# A nanobody against the small subunit of acetolactate synthase 2

A glutamate sits on a strand of the target, the small subunit of acetolactate synthase 2 from Gammaproteobacteria, with aromatic residues of the starting nanobody gathered around it. Other acidic residues and a hydrophobic patch lie nearby. All the structures and outcomes described here come from computation, and none has been measured.

Target sequence: MKHTLFIVAKQRPEVLERLLRVTRHRGFSIINMQVHLNDEGLIEVNMQVQSARAVTLLSNQLDKLIDVTCCEVLNNANSAHCANE

Starting nanobody: QVQLQESGGGLVQAGDSLRLSCAASGRTLNIKAMGWFRQAPGKEREFVAASYAYNSYADSVKGRFTISRNNAKNTVYLQMNSLKPEDTAVYYCVASEKYLFGTMKYESGYDYWGQGTQVTVSS

Predicted structure:
Amino acid sequence: MKHTLFIVAKQRPEVLERLLRVTRHRGFSIINMQVHLNDEGLIEVNMQVQSARAVTLLSNQLDKLIDVTCCEVLNNANSAHCANE
Amino acid sequence: QVQLQESGGGLVQAGDSLRLSCAASGRTLNIKAMGWFRQAPGKEREFVAASYAYNSYADSVKGRFTISRNNAKNTVYLQMNSLKPEDTAVYYCVASEKYLFGTMKYESGYDYWGQGTQVTVSS
Repeated sequence: MKHTLFIVAKQRPEVLERLLRVTRHRGFSIINMQVHLNDEGLIEVNMQVQSARAVTLLSNQLDKLIDVTCCEVLNNANSAHCANE
Repeated sequence: QVQLQESGGGLVQAGDSLRLSCAASGRTLNIKAMGWFRQAPGKEREFVAASYAYNSYADSVKGRFTISRNNAKNTVYLQMNSLKPEDTAVYYCVASEKYLFGTMKYESGYDYWGQGTQVTVSS
């Protein structure tokens, strides 16, 4: 099953490495990944993953990372998790 | 479809403040971003500010303008302080139902546009 995640994180030296490591460790293969660095000290990541496992196993772990400010599985019923208030 | 209604424009003097508001209406709204572009006479439209997964500002307005959003009302606000004559422009509210991913400061990131409200700052 393929899923797309949208992730916002702080620009720290190791944050992308940590995202990749968690994704691999949870048993998800990365099919496509785009990263946009902005001038506000943040990165936006659009990552397409594939696994037989439930994507919430990955998204919940990524959302708990200290540098990750939000993680949303796109086309989820509650898709406003990363919207700022 | 999403419809945007701006309010709060007007004529003020340099150093004054104004607050712009913009409300989105429509069916089944899932607004990921709201923001403002402006166009001064004879110039291209330019990005001003956006409320998204994080807030962002054009360099020319940083420290003077503050964007905020009420998601329950699908309404965005732009508090404009220390106004200068060069802030004179038509201000357009914009909105997107998609995460922008690198298109925040570009017109192409936004599918919905208001009709604009005039802000005039006299010296």

Residues are numbered sequentially along each chain, without an antibody numbering scheme. The central glutamate is the target's Glu44, and the binder approaches the site with its three variable loops, CDR1, CDR2 and CDR3. Each trial modifies the best design so far, called the parent, and is judged against it.

## The acidic rim of the site

Trial 1 makes the swap K32Y in CDR1, and predicted binding is weaker. In the parent, Lys32 forms a salt bridge with the target's Glu72 and hydrogen bonds to its Ser79. The variant cannot be placed on the target with confidence, so its contacts are unknown. Tyrosine is neutral and less flexible than lysine, which suggests that charge or fit is lost.

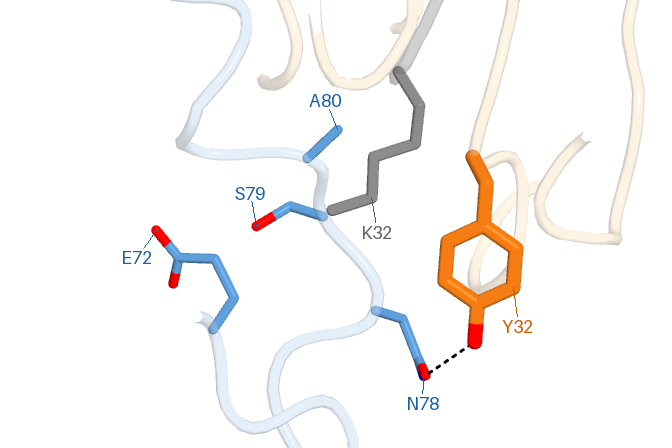
K32Y, with the old side chain in gray, the new one in orange, and target residues including Glu72 and Ser79 in blue. Only one of the repeated predictions is pictured each time, with dashes for its possible hydrogen bonds; only those that persist from model to model count as bonds in the text.

Trial 2, S56R in CDR2, ranks lower. Ser56 hydrogen bonds to Glu40 in an acidic loop of the target. Arginine looks like a natural partner for that loop, yet no dependable model of the complex emerges. Its long side chain may be unable to use a position that suits a short one.

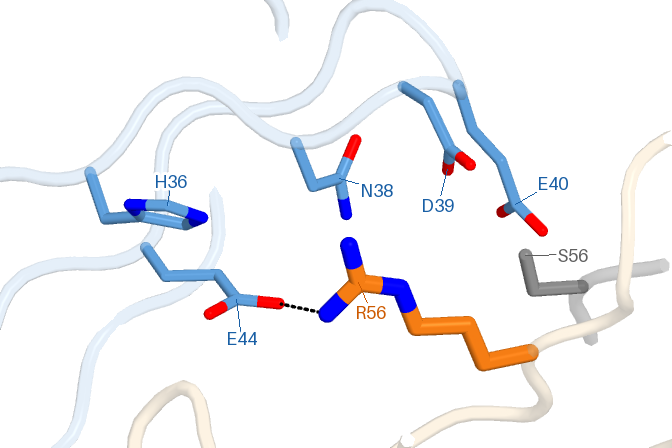
S56R beside the target's Asn38, Asp39 and Glu40.

With K105G in CDR3, trial 3 leaves predicted affinity about the same. Lys105 forms a salt bridge with the target's Asp39, whereas glycine makes no lasting contact. This ion pair apparently contributes little, as is common when water competes for the charges. The parent keeps its lysine.

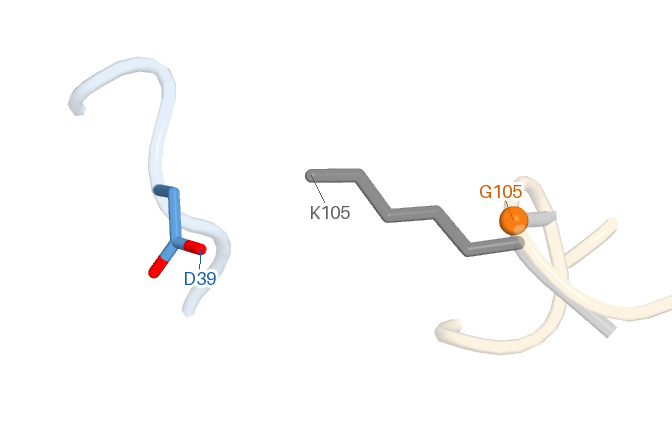
K105G near the target's Asp39.

## The aromatic residues of CDR2 and CDR3

Trial 4 combines Y54F/Y99S, and predicted affinity falls. In CDR2, Tyr54 lies against the target's Asn38, Glu40, Leu42 and Glu44, hydrogen bonding to Asn38 and Glu44. In CDR3, Tyr99 covers the target's Phe6, Glu72, Leu74 and Cys82, and hydrogen bonds to Glu72 and the backbone of Ser79 and Cys82. One swap removes a hydroxyl and the other a ring. The resulting pose is uncertain, and neither swap can be blamed alone.

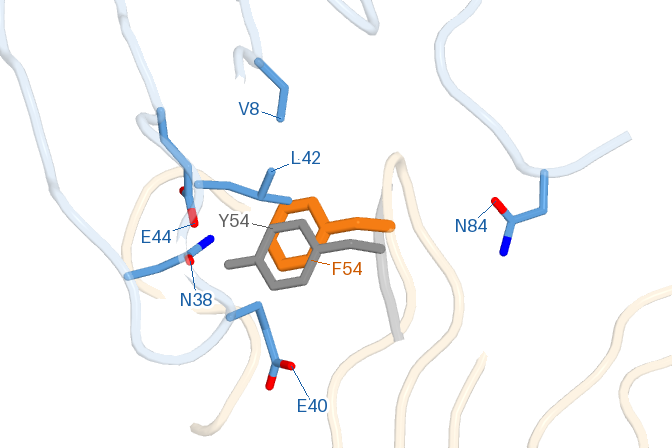
The Y54F swap among the target's Asn38, Glu40, Leu42 and Glu44.

In trial 5, Y57F in CDR2 ranks level with the parent and is not adopted. Neither ring has a stable contact with the target, so the hydroxyl seems dispensable. The binder's Lys32 loses its hydrogen bond to the backbone of the target's Ser79, with no evident cost.

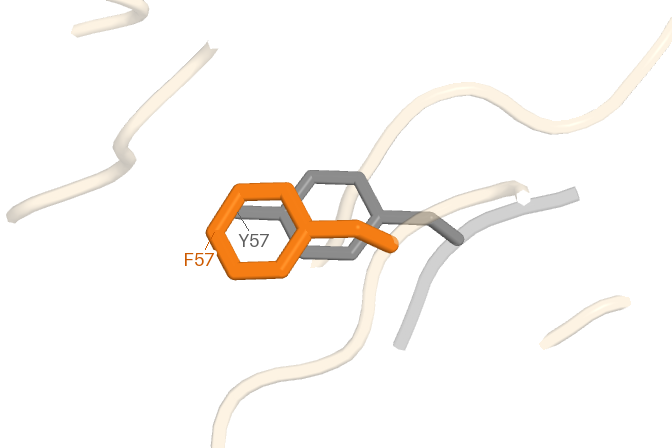
Y57F, with no target residue close enough to be drawn.

Y99N, tested in trial 6, is predicted to diminish binding. Asparagine can form hydrogen bonds, but it is probably too short to span the target's Phe6 and Leu74 while reaching Glu72, as tyrosine does. Its actual position is unresolved.

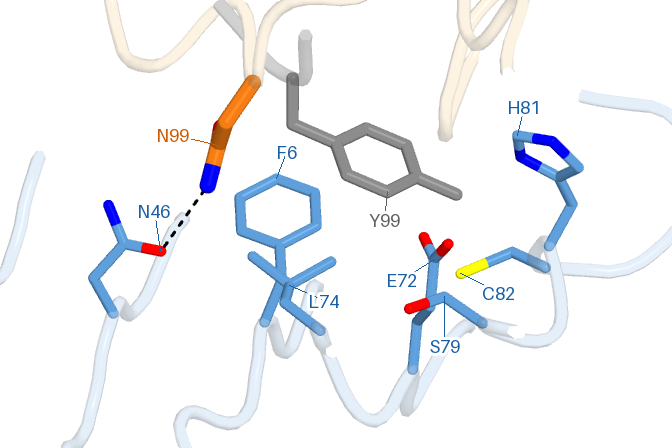
Y99N with the target's Phe6, Glu72, Leu74 and Cys82.

Trial 7 introduces F101S in CDR3, and predicted binding is much weaker. Phe101 rests across the target's strands, touching Gln34, Val35, His36, Glu44, Val45 and Asn46, and its backbone hydrogen bonds to Glu44. The serine variant has no convincing bound arrangement. Serine retains the backbone groups, so the likelier loss is the broad nonpolar side chain. Even polar target residues offer carbon atoms for such a side chain to cover.

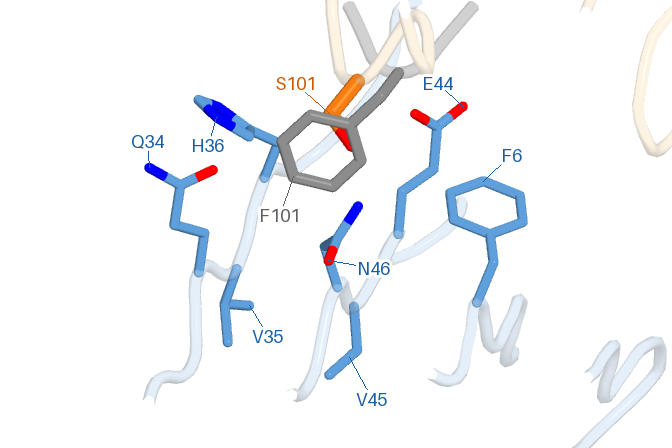
F101S over the target's Gln34 to His36 and Glu44 to Asn46.

Trial 8, Y99K, ranks far lower. Lysine could in principle pair with the target's Glu72, but the complex is no longer modelled reliably. A flexible, charged chain is presumably a poor substitute for a flat ring beside the target's Phe6 and Leu74.

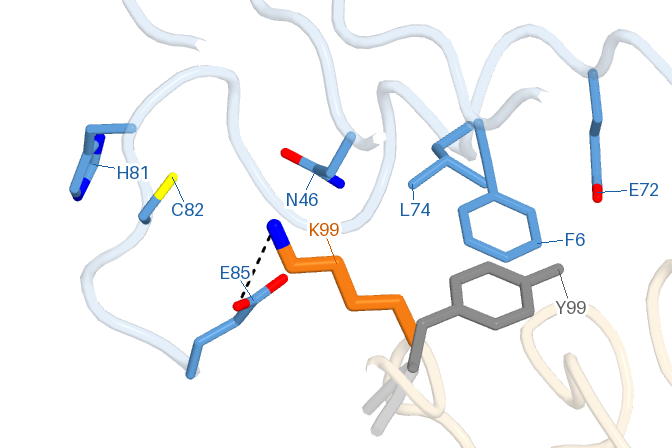
Y99K near the target's Phe6, Glu72 and Leu74.

Predicted affinity falls with Y52L in CDR2, the swap of trial 9. Tyr52 leans against the target's Glu44 and hydrogen bonds to it, while its backbone pairs with that of the target's Asn84. Leucine yields no trustworthy pose. It offers the carboxylate neither a hydroxyl nor a ring, and either absence could matter.

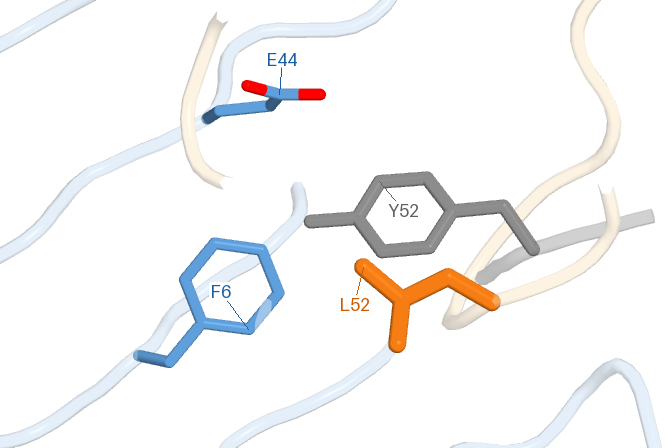
Y52L beside the target's Phe6 and Glu44.

## CDR2 and the surface around Glu44

Trial 10 tries S56I, which ranks lower and leaves the binder's placement in doubt. Isoleucine cannot reproduce the serine's hydrogen bond to the target's Glu40. Since arginine also ranks lower here, a small polar residue may simply fit best.

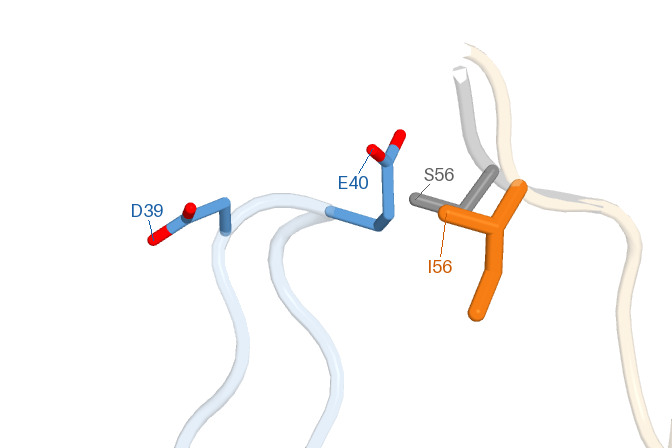
S56I next to the target's Asp39 and Glu40.

In trial 11, Y54N gives weaker predicted binding, with no secure model of the complex. Asparagine remains polar, but probably lacks the reach and surface that let tyrosine contact both the target's Glu40 loop and Glu44.

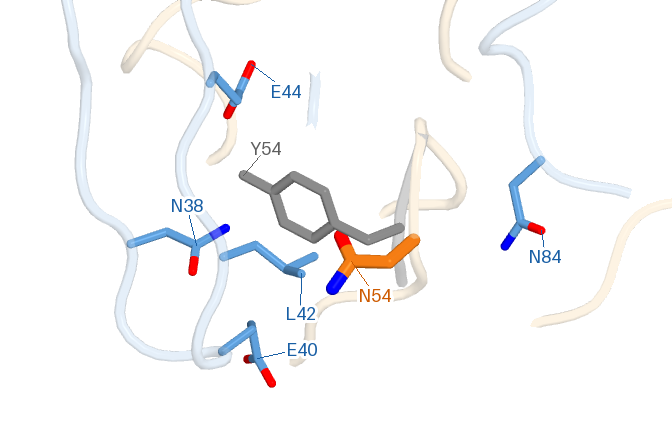
Y54N laid onto the parent's pose, with the target's Asn38, Glu40, Leu42 and Glu44.

Y54H, in trial 12, is also predicted to diminish binding. Histidine supplies both a ring and hydrogen bonding groups, yet its contacts cannot be established. Its smaller ring may hold those groups in the wrong place for the target's Asn38 and Glu44.

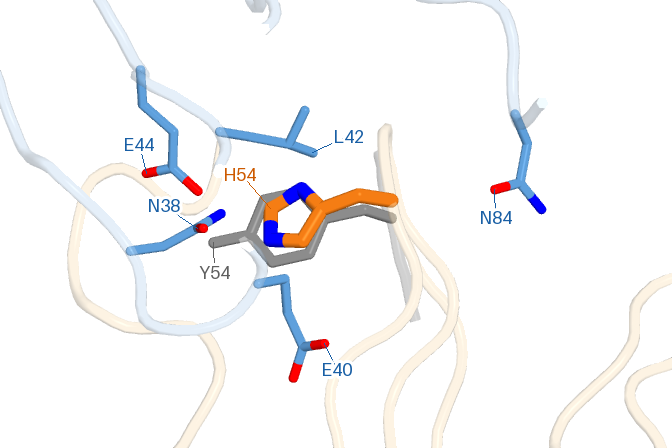
Y54H facing the target's Asn38, Glu40 and Glu44.

Trial 13 tests Y54I, and predicted affinity falls. This variant also lacks a well-defined pose, so nonpolar bulk beside the target's Leu42 seems insufficient. Taken together, the swaps at binder position 54 suggest a preference for tyrosine's combination of length, flatness and polarity.

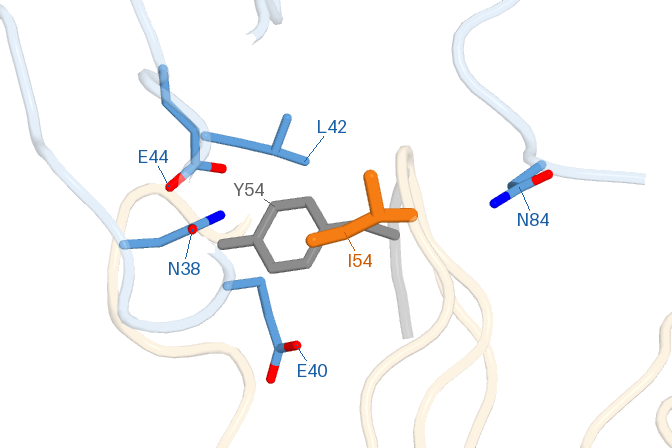
Y54I near the target's Asn38, Leu42 and Glu44.

Trial 14 pairs Y52D/Y99W and ranks far lower. Aspartate would bring a negative charge toward the target's Glu44. Tryptophan keeps a ring at position 99, but enlarges it and drops the hydroxyl. Either could disrupt the interface, and the uncertain model does not separate them.

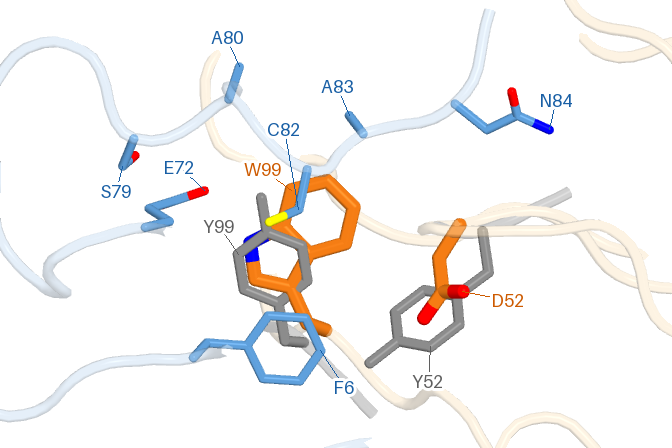
Y52D/Y99W laid onto the parent's pose, with target residues including Phe6, Glu72, Cys82 and Asn84.

Trial 15, A53T in CDR2, is predicted to boost binding. Ala53 touches only the target's Cys82. Threonine keeps that contact, extends to Phe6 and hydrogen bonds to Glu44, so its methyl and hydroxyl groups appear to suit a spot where nonpolar and acidic surfaces meet. The gain comes even though the binder's Tyr54 loses its hydrogen bond to Asn38 and its contact with Leu42, and its Lys32 lets go of the Ser79 backbone. A53T joins the parent.

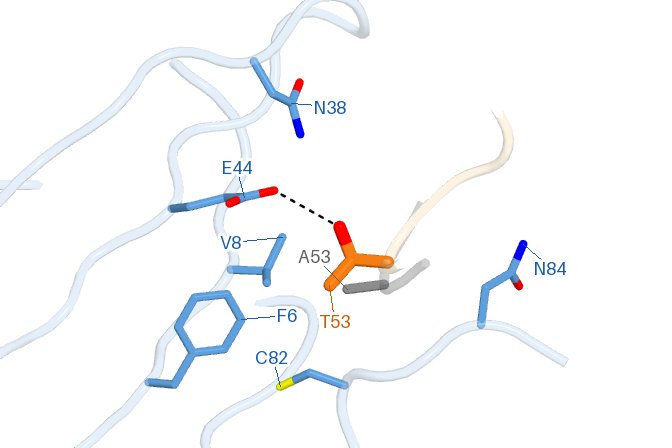
A53T among the target's Phe6, Glu44 and Cys82.

## The target's strands and C-terminal tail

With N55W/F101M in trial 16, predicted affinity rises. In CDR2, Asn55 hydrogen bonds to Asn84 in the target's tail, and tryptophan instead lies against that residue. In CDR3, methionine keeps the phenylalanine's contacts with the target's Gln34, Val35, Glu44, Val45 and Asn46, but exchanges His36 for Phe6. The indole may cover more of the tail, and the flexible methionine may settle better against the strands. The gain cannot be assigned to either swap, and both are carried forward.

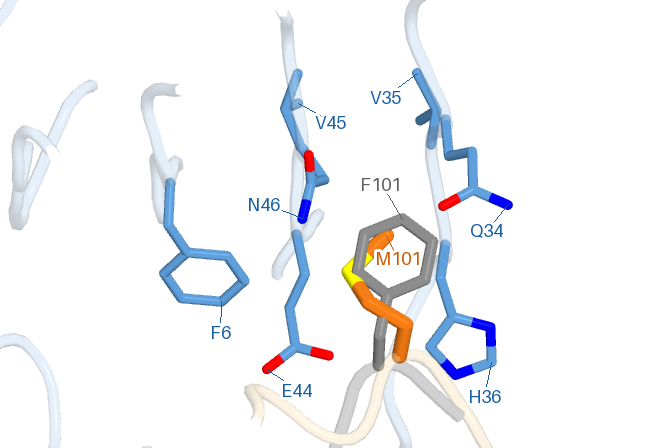
The F101M swap with the target's Phe6, Gln34, His36, Glu44 and Asn46.

Trial 17 makes Y52H/M101F, and predicted binding is much weaker, with no credible pose. Histidine shortens the side chain that meets the target's Glu44, while phenylalanine replaces the methionine that reaches its Phe6. Earlier parents accommodate Phe101, which casts suspicion on His52. The surroundings have since changed, however, so this remains an inference.

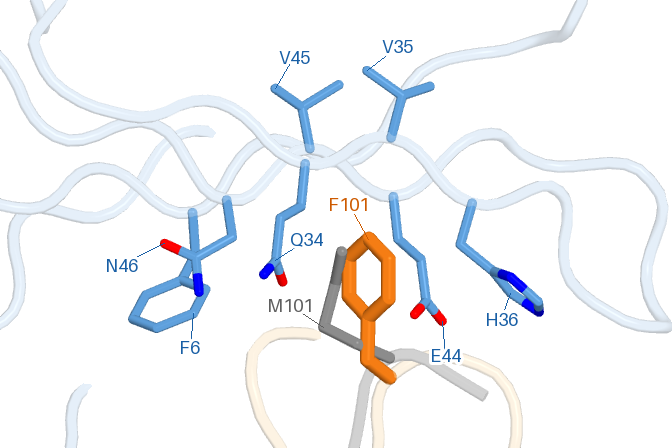
The M101F swap over the target's Phe6, Gln34, His36 and Glu44.

In trial 18, I31L in CDR1 ranks higher and enters the parent. Ile31 has no persistent contact with the target, and leucine only grazes the target's Ala83. These contacts do not explain the gain, though moving the side chain's branch point might alter how the loop sits.

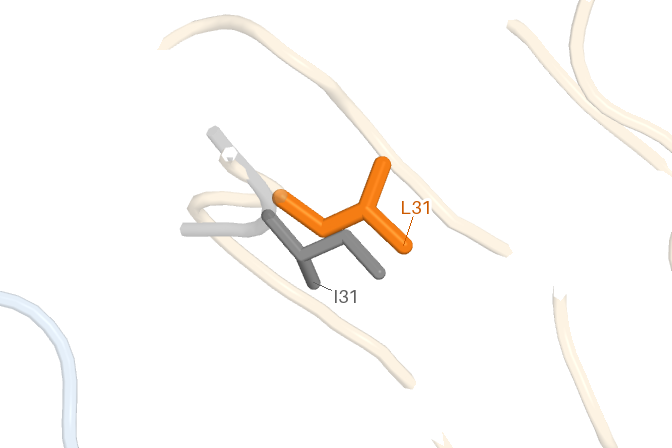
I31L, with no target residue near enough to be drawn.

Trial 19 introduces M101T, and predicted affinity falls steeply. Methionine stretches across the target's strands to Phe6, whereas the threonine variant cannot be positioned reliably. As with serine, a short polar side chain probably leaves too much of this surface uncovered.

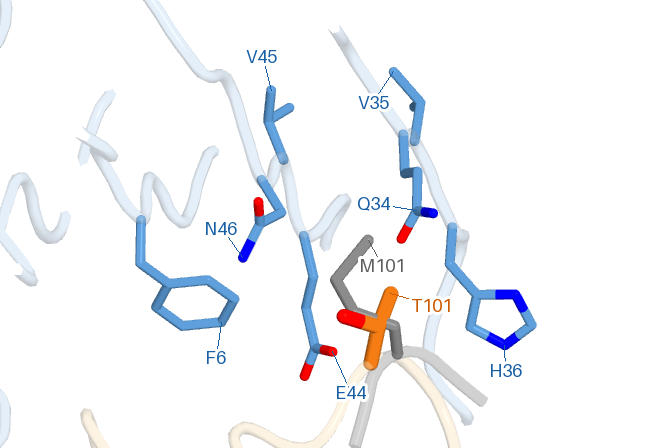
M101T with the target's Phe6, Gln34, Val35, Glu44 and Asn46.

## The assembled interface

The best design carries I31L/A53T/N55W/F101M. It ranks far higher than the starting nanobody, and its interface is predicted with confidence.

Final nanobody: QVQLQESGGGLVQAGDSLRLSCAASGRTLNLKAMGWFRQAPGKEREFVAASYTYWSYADSVKGRFTISRNNAKNTVYLQMNSLKPEDTAVYYCVASEKYLMGTMKYESGYDYWGQGTQVTVSS

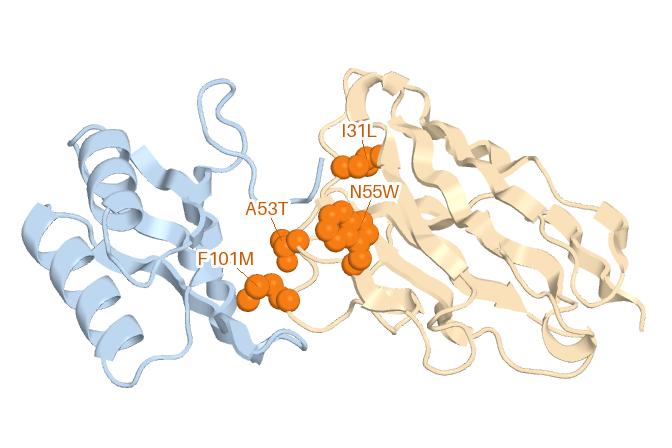
The final complex, with the target in pale blue, the binder in pale orange, and side chains that differ from the start as orange spheres.

## What this target wants

The predictions favor a binder that covers the surface around the target's Phe6 and Glu44, with CDR3 supplying large side chains. Position 99 favors tyrosine, which lies over Phe6 and Leu74 while hydrogen bonding to Glu72 and the backbone of the target's tail. Position 101 favors nonpolar bulk, with methionine in the best design and phenylalanine also accommodated. Short polar residues at either position, and lysine at 99, are best avoided.

In CDR2, the predictions favor Tyr52 against the target's Glu44 and Tyr54 along its Asn38 to Glu40 stretch. Threonine at 53 keeps its contacts with the target's Phe6 and Cys82 in the final model, although its hydrogen bond to Glu44 does not persist. Position 56 prefers serine to the larger residues tried. Trp55, against the target's Asn84, is supported only together with Met101, and Leu31 in CDR1 is favored without a clear structural reason.

Charge appears useful only in particular places. The binder's Lys32 is worth keeping opposite the target's Glu72, but Lys105 is dispensable, and adding a positive residue at 56 or 99 lowers predicted affinity. Despite its acidic rim, this site seems to favor close fit and well-placed hydroxyl groups over additional positive charge.